The starting design was a 120-residue nanobody directed at a DUF3539 family protein from Cyanophyceae. Residues are numbered sequentially along each chain, not by an antibody convention.

Target sequence: MSETYLNHPTFGLLSRVCLVDEHRSLFTTLYAQRLFFLIIQSPSGLQFDPITRSDAKMMVENRMRAVKRQGYFDEHDTLQIIYKRTFS

Starting nanobody: QVQLQESGGGLVQPGGSLRLSCTASESIDDFVSTGWYRQISGKERELVARINTASGRTDYSDSVKGRFTITRDNTKNTVYLQMNSLKRGDTAVYYCNARILILYEPEDIWGQGTQVTVSS

Predicted starting complex, target first:
Amino acid sequence: MSETYLNHPTFGLLSRVCLVDEHRSLFTTLYAQRLFFLIIQSPSGLQFDPITRSDAKMMVENRMRAVKRQGYFDEHDTLQIIYKRTFS
Amino acid sequence: QVQLQESGGGLVQPGGSLRLSCTASESIDDFVSTGWYRQISGKERELVARINTASGRTDYSDSVKGRFTITRDNTKNTVYLQMNSLKRGDTAVYYCNARILILYEPEDIWGQGTQVTVSS
């Protein structure tokens, strides 16, 4: 999905952390307590799934491995800094 | 906002050497990458050398491999391009580049450019 920001009806503005795969993206809160959402795009619309910080960390790690295997070095470089800032 | 200052350009004879410096206004440890691009007159800006912040991986264009070396000094927030065995075809404006994160989105920041002229 191309959206960089989404509005959550309860938690306000969310910012995209990274893509997870073709249909799923990881988002986080800007102003509320640090929460993570998996945003799932389907033909029926967007689904906002709350996930733990631990699950979010694993999803970023998995994405980093996938893009490295695929030779997407620019995306991998970006994810390394995201990972450091978000989970360290 | 991040600012980049280049120095070290000038006039040099073929076979000569120059060292370019680029100092950032913020810590380069927080950038995605830093590097050098050049614009040869009448051509589009092209990558010369880049260093990834986290891994230290370097990328060089084929035209400069073995002649140019990118290095960094994180304590001085400075990136260097050592240019050896210069050729007339290296004449260009050289731009420092930093790729940074604004929230979670990568953005490119550019210096003003420094002229390198290789002429006998």

Nothing was measured in a laboratory: every structure and outcome here was computed. The nanobody's V32, in CDR1, lay against target helix residues D77, T78 and I81. In CDR2, R50 and R57 formed salt bridges with target D74 and D77, respectively. CDR3 spanned the helical surface and neighbouring strands, with L101 on the former and Y104 reaching both. Each candidate was made from, and compared with, the best design so far, called the parent sequence.

## Candidate 1

The edits were N52E, S55T and Y104S. In CDR2, N52 had hydrogen-bonded to target D77 and S55 had grazed target Q80; Y104 had rested against target S15, R16, V17, T28 and I82. Following these edits, predicted binding was greatly reduced. No reliable pose emerged. A carboxylate beside target D77 and the loss of an aromatic ring were both plausible causes.

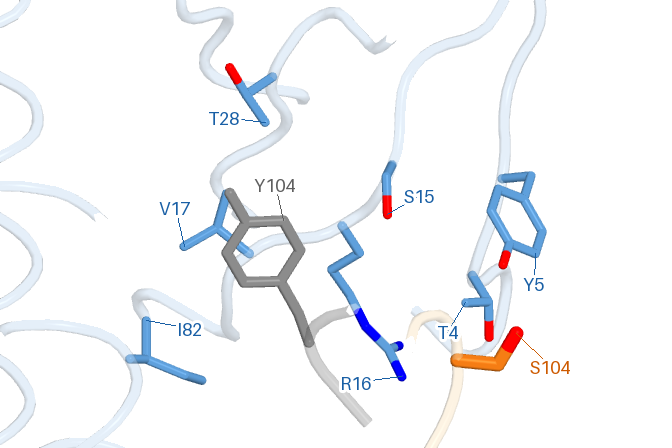
Y104S overlaid on the parent's pose near target S15, R16, V17, T28 and I82, with the old side chain gray, the new one orange and target residues blue. Each close-up shows one of several predicted models, with close polar atoms joined by dashes; some don't hold up in repeat predictions, and the text doesn't count them.

## Candidate 2

This candidate combined V32A, S55R and L101G. V32 had touched target D77, T78 and I81, S55 had grazed Q80, and L101 had covered I81, I82 and R85. The predicted effect was much weaker binding. The nanobody adopted a different pose, with only glancing contacts from the edited residues. Trimming two hydrophobic side chains may have removed its footing on the helix.

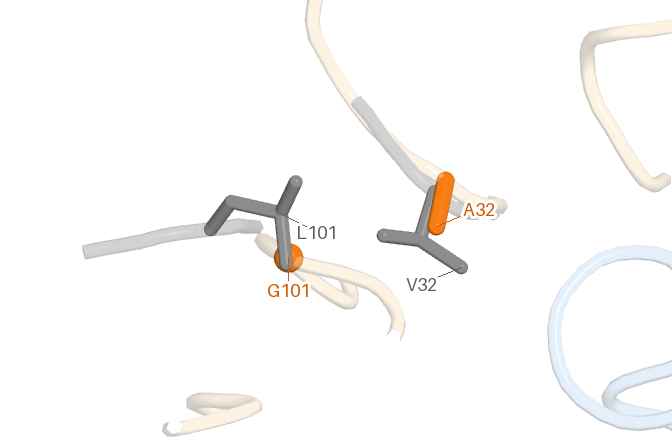
L101G and V32A, with the parent overlaid on the candidate's pose and no target residue near enough to draw.

## Candidate 3

N52R altered the hydrogen-bond partner of target D77, and E105Q altered a CDR3 residue that had touched target T4 and paired with R16. If these edits were made, binding would be expected to improve. R52 formed salt bridges with target D74 and D77, while binder R50 and R57 lost theirs. Q105 kept target T4 and hydrogen-bonded to the R16 backbone, while Y104 gained target L30 and T86. Arginine seemed suited to the acidic patch, although the edits were not separated here. Both were carried forward.

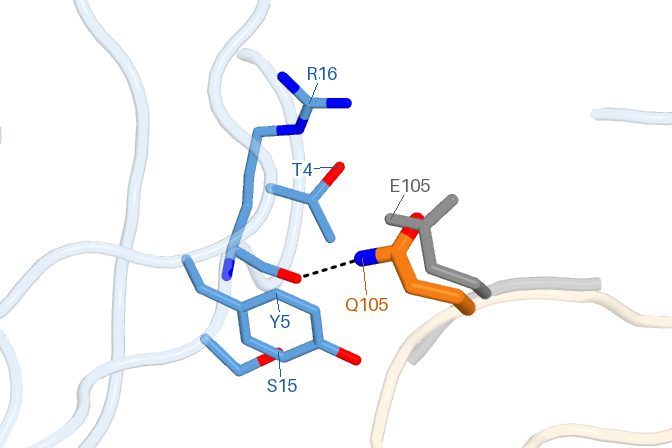
E105Q beside target T4, Y5, S15 and R16.

## Candidate 4

R52Y and L101F replaced the arginine bridging target D74 and D77 and the leucine lying on I81, I82 and R85. Upon these edits, the complex was predicted to form far less readily. Y52 hydrogen-bonded to target D74 but supplied no charge. F101 lay on target T78, I81 and I82, while binder V32 lost D77 and T78. Lost charge pairing or crowding by the ring could have been responsible.

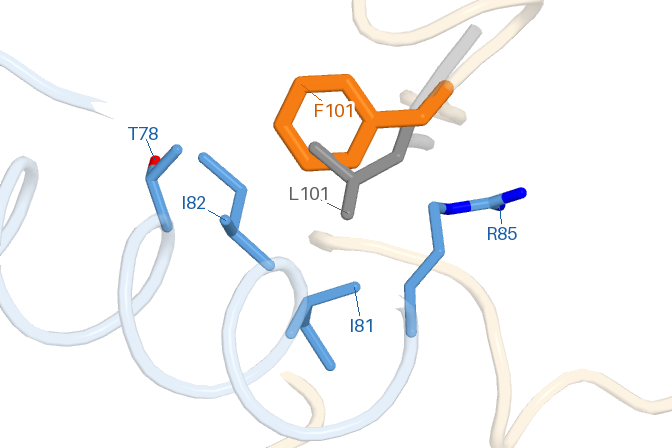
L101F among target T78, I81, I82 and R85.

## Candidate 5

D30T was paired with L101G. D30, in CDR1, had formed a salt bridge with target K84, and L101 had covered target I81, I82 and R85. This variant's predicted affinity fell far below the parent's, and no pose could be trusted. As in candidate 2, glycine presumably left the target's isoleucines uncovered, though D30T may have contributed.

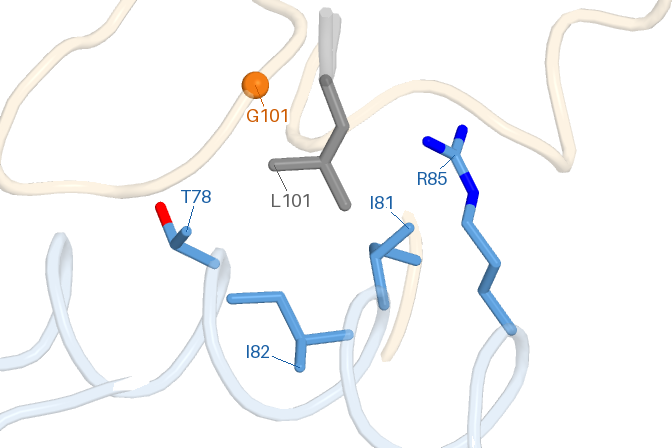
L101G overlaid on the parent's pose near target T78, I81, I82 and R85.

## Candidate 6

The edits were Y104F and Q105R. Y104 had contacted target V17, T28, L30 and I82 and hydrogen-bonded to T86; Q105 had engaged T4 and the R16 backbone. Computed binding was essentially unchanged. F104 retained target V17, T28 and I82, suggesting that the ring mattered more than the hydroxyl. R105 brought a like charge near target R16 without an evident net penalty. Neither edit was kept.

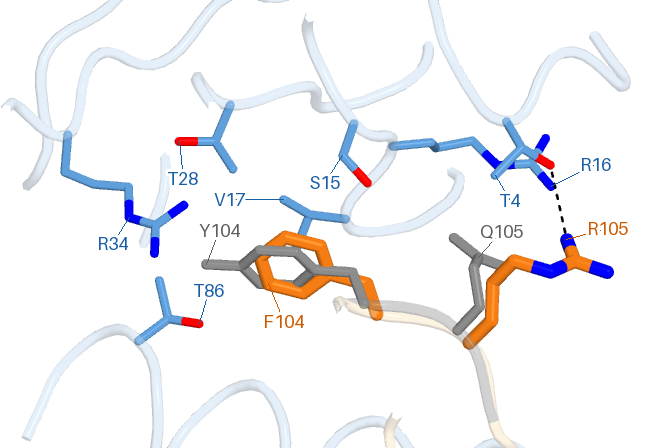
Y104F and Q105R near target T4, R16, V17, T28 and T86.

## Candidate 7

D30S, R50E and L101Y came together. D30 had paired with target K84, R50 had brushed D74, and L101 had covered I81, I82 and R85. Following these edits, modelled binding was sharply reduced, with no dependable pose. Glutamate may have been repelled by target D74, or tyrosine may have been too bulky for the helical surface.

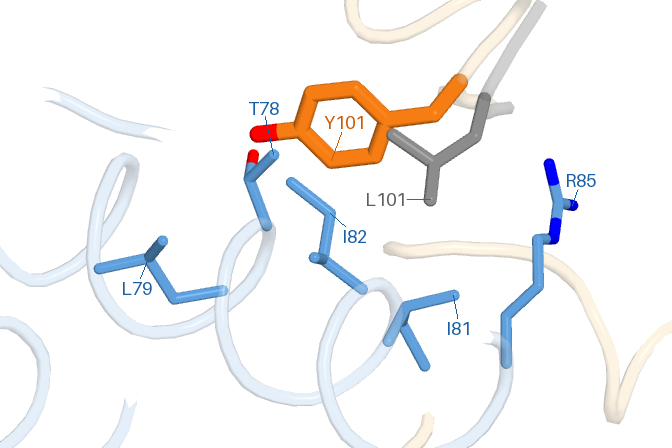
L101Y overlaid on the parent's pose near target T78, I81, I82 and R85.

## Candidate 8

L101V, Y104F and Q105S all lay in CDR3, where the old residues had touched, respectively, the target's isoleucines, the patch around V17, and T4 and R16. Binding was predicted to be neither stronger nor weaker. V101 held target I81 and I82, and F104 stayed against the strands, but S105 hardly reached T4. Gains and losses may have cancelled, and the parent sequence stood.

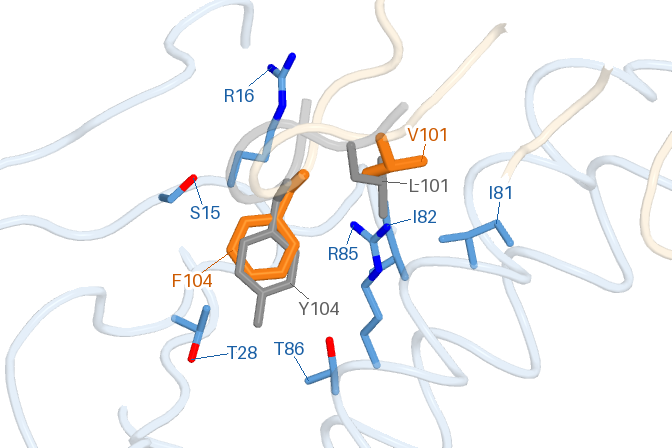
Y104F and L101V near target S15, R16, T28, I81, I82 and R85.

## Candidate 9

L101V alone shortened the side chain resting on target I81, I82 and R85. With this edit, binding was expected to improve. V101 contacted target T78, I81 and I82, and its backbone hydrogen-bonded to R85, although binder D29 and D30 lost target K84. A compact, branched hydrophobe apparently fitted the helix better. The edit was carried forward.

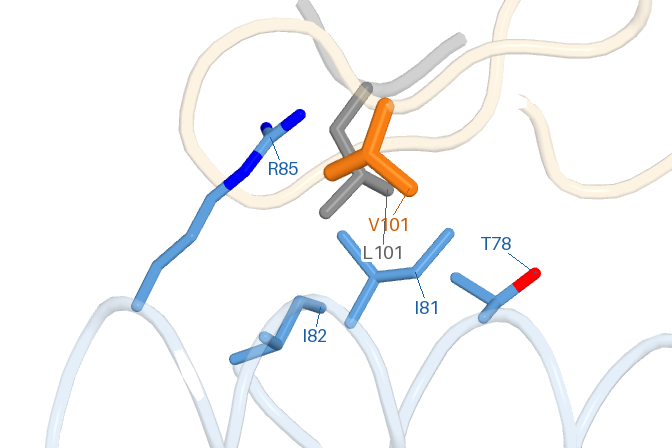
L101V among target T78, I81, I82 and R85.

## Candidate 10

The edits were F31R, R57S and L103K. F31 and R57 had only skimmed target I81 and F73, respectively, while L103 had leaned on target L30. Upon these edits, the complex was expected to form much less readily. R31 and K103 kept similar contacts, and S57 had no stable partner. The contacts explained little, though charges replacing hydrophobes may have been costly.

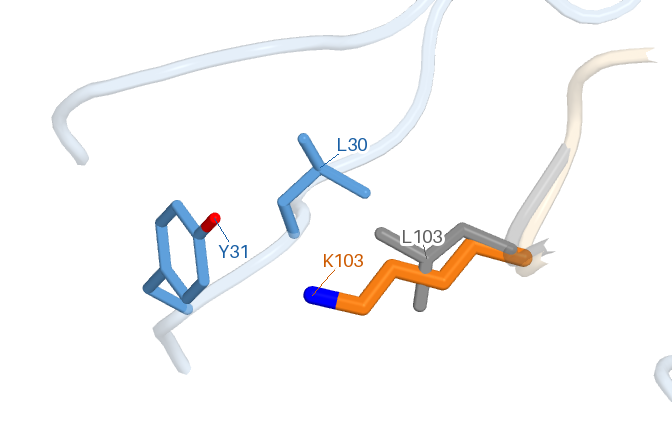
L103K beside target L30 and Y31.

## Candidate 11

I102V shortened a CDR3 residue that had no persistent target contact. The variant's predicted affinity roughly matched the parent's. V102 also stayed clear of the target, which probably explained the indifference. The parent sequence was retained.

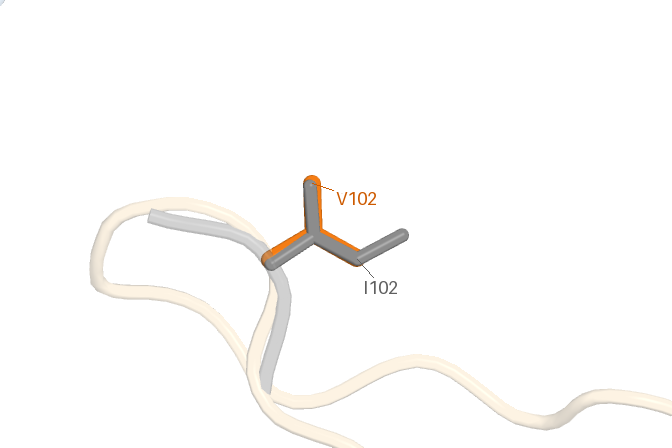
I102V, with no target residue near enough to draw.

## Candidate 12

V101D was combined with L103F. V101 had lain on target T78, I81 and I82, and L103 on target L30. Computed binding was greatly weakened. F103 kept target L30, and D101 gained a salt bridge with R85 but gave up the hydrophobic packing. Binder Q105 also lost its hydrogen bonds. The new ion pair seemingly could not repay these losses.

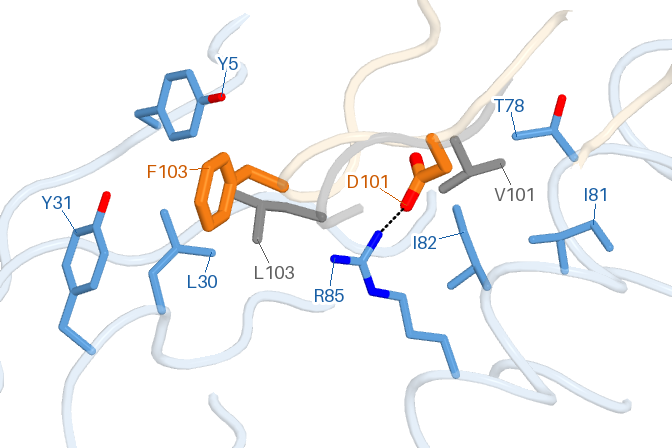
V101D and L103F near target L30, Y31, I81, I82 and R85.

## Candidate 13

F31L and R99Q altered a residue grazing target I81 and a CDR3 arginine paired with target D74. Following these edits, predicted binding was markedly reduced. L31 still grazed I81, whereas Q99 had no lasting contact. The missing salt bridge was the more visible explanation, but F31L could not be excluded.

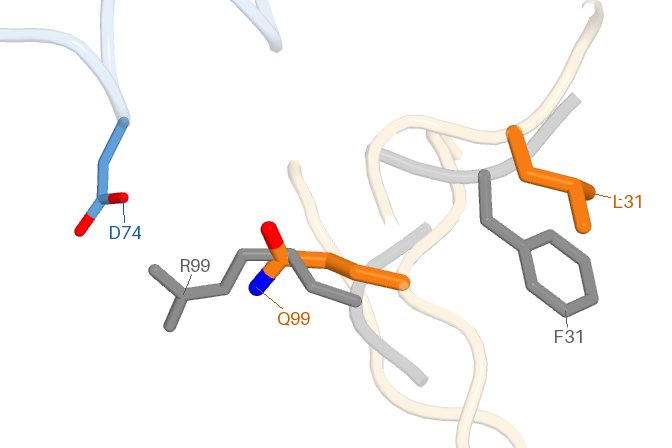
F31L and R99Q, with target D74.

## Candidate 14

The edits were T53V, A54S and P106A. In CDR2, T53 had lacked a stable contact and A54 had brushed target Q80; in CDR3, P106 had rested on target T78. The predicted effect was stronger binding. V53 remained free of the target, S54 hydrogen-bonded to D77 and Q80, and A106 kept T78. Binder V32 regained target T78, and R99 packed against D74. The loops may have seated better, but no single edit could be credited. All three were carried forward.

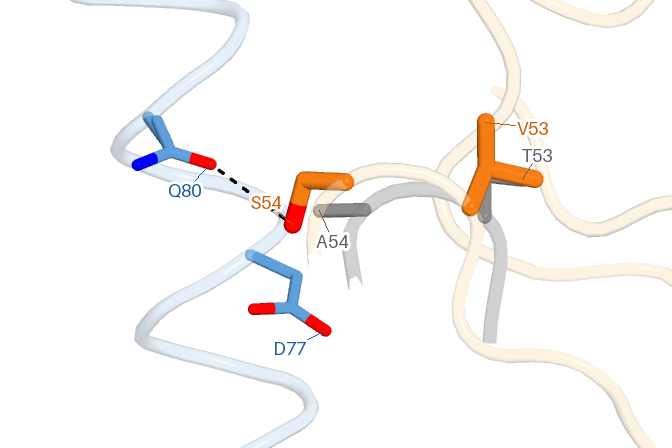
A54S and T53V near target D77 and Q80.

## Candidate 15

S54A removed the hydroxyl that had bonded to target D77 and Q80. If this reversion were made, binding would be expected to change little. A54 merely brushed Q80, so those hydrogen bonds apparently added little, and the preceding gain may have come from T53V or P106A. The parent kept S54.

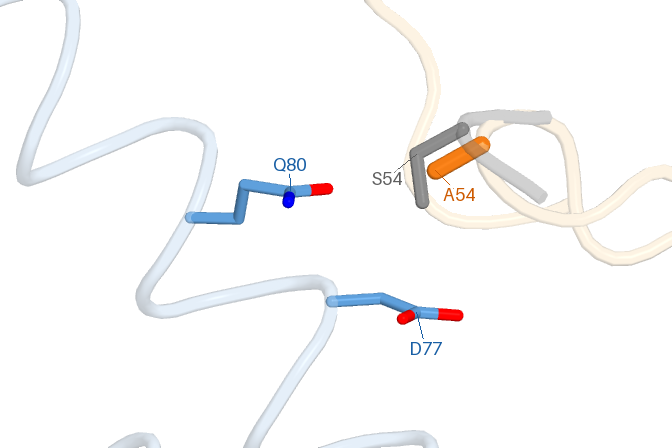
S54A beside target D77 and Q80.

## Candidate 16

This candidate combined S54Y, R99Y and Y104I. S54 had bonded to target D77 and Q80, R99 had paired with D74, and Y104 had touched V17, T28, L30 and I82 while hydrogen-bonding to R34. Upon these edits, the modelled complex formed far less readily. Y54 lay on target H76 and Q80, Y99 lost D74, and I104 lost V17, T28 and L30. Removing either the charge or the ring could have accounted for this.

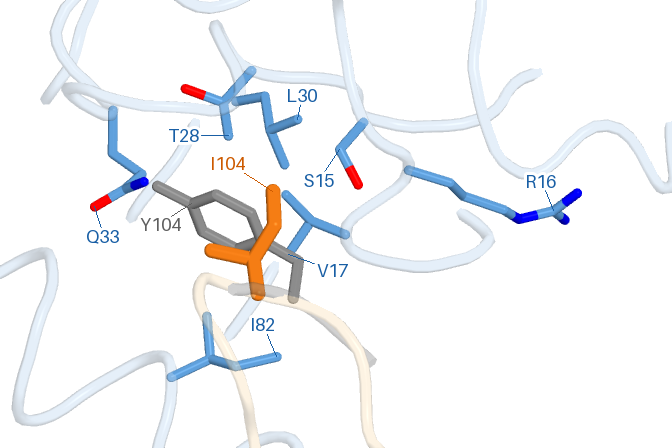
Y104I near target S15, V17, T28, L30, Q33 and I82.

## Candidate 17

V32S, S54A and L103V altered residues that had touched, respectively, target D77, T78 and I81; D77 and Q80; and L30. The variant's expected affinity dropped far below the parent's. The pose shifted, taking S32 to target E22 and V103 to L19, E75, T78 and L79. Since S54A alone had been tolerated, suspicion fell on the altered hydrophobes.

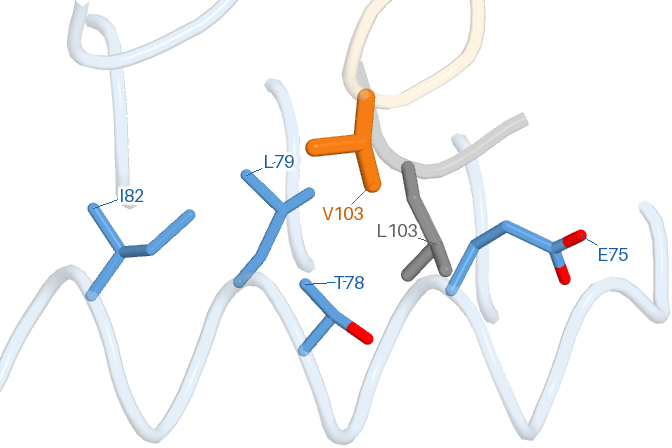
L103V near target E75, T78, L79 and I82, with the parent overlaid on the candidate's pose.

## Candidate 18

R52N restored the starting residue in place of an arginine that had touched target F73 and paired with D77. Computed binding was weakened. N52 offered only a hydrogen bond to target D77, and binder R99 lost D74. This isolated edit suggested that arginine's charge and reach helped at the acidic patch.

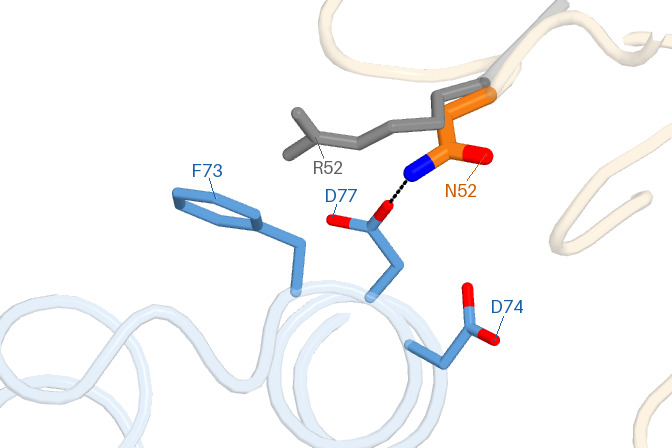
R52N beside target F73, D74 and D77.

## What the predictions favor

Candidate 14 was the best overall, carrying N52R, T53V, A54S, L101V, E105Q and P106A. Its interface was confidently modelled, and its predicted binding far exceeded the starting design's.

Final nanobody: QVQLQESGGGLVQPGGSLRLSCTASESIDDFVSTGWYRQISGKERELVARIRVSSGRTDYSDSVKGRFTITRDNTKNTVYLQMNSLKRGDTAVYYCNARIVILYQAEDIWGQGTQVTVSS

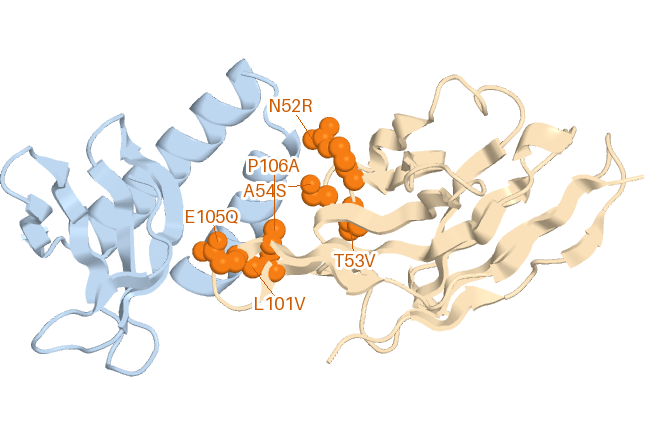
The final complex, with the target pale blue, the nanobody pale orange and side chains differing from the start as orange spheres.

The predictions favored positive charge facing target D74 and D77, supplied by binder R99 and R52. They favored compact hydrophobes, binder V32 and V101, along target T78, I81 and I82, with L103 against target L30. Binder position 104 appeared to need an aromatic ring, tyrosine or phenylalanine, over target V17, T28 and I82. Binder positions 102 and 105 seemed more permissive, and position 54 accepted serine or alanine.

Single edits supported R52 and V101 directly; the other main preferences were inferred from combined edits. On that evidence, the changes to avoid were acids near the target's aspartates, loss of either arginine, smaller side chains at binder position 32, loss of the ring at 104, and glycine, aspartate or an aromatic residue at 101.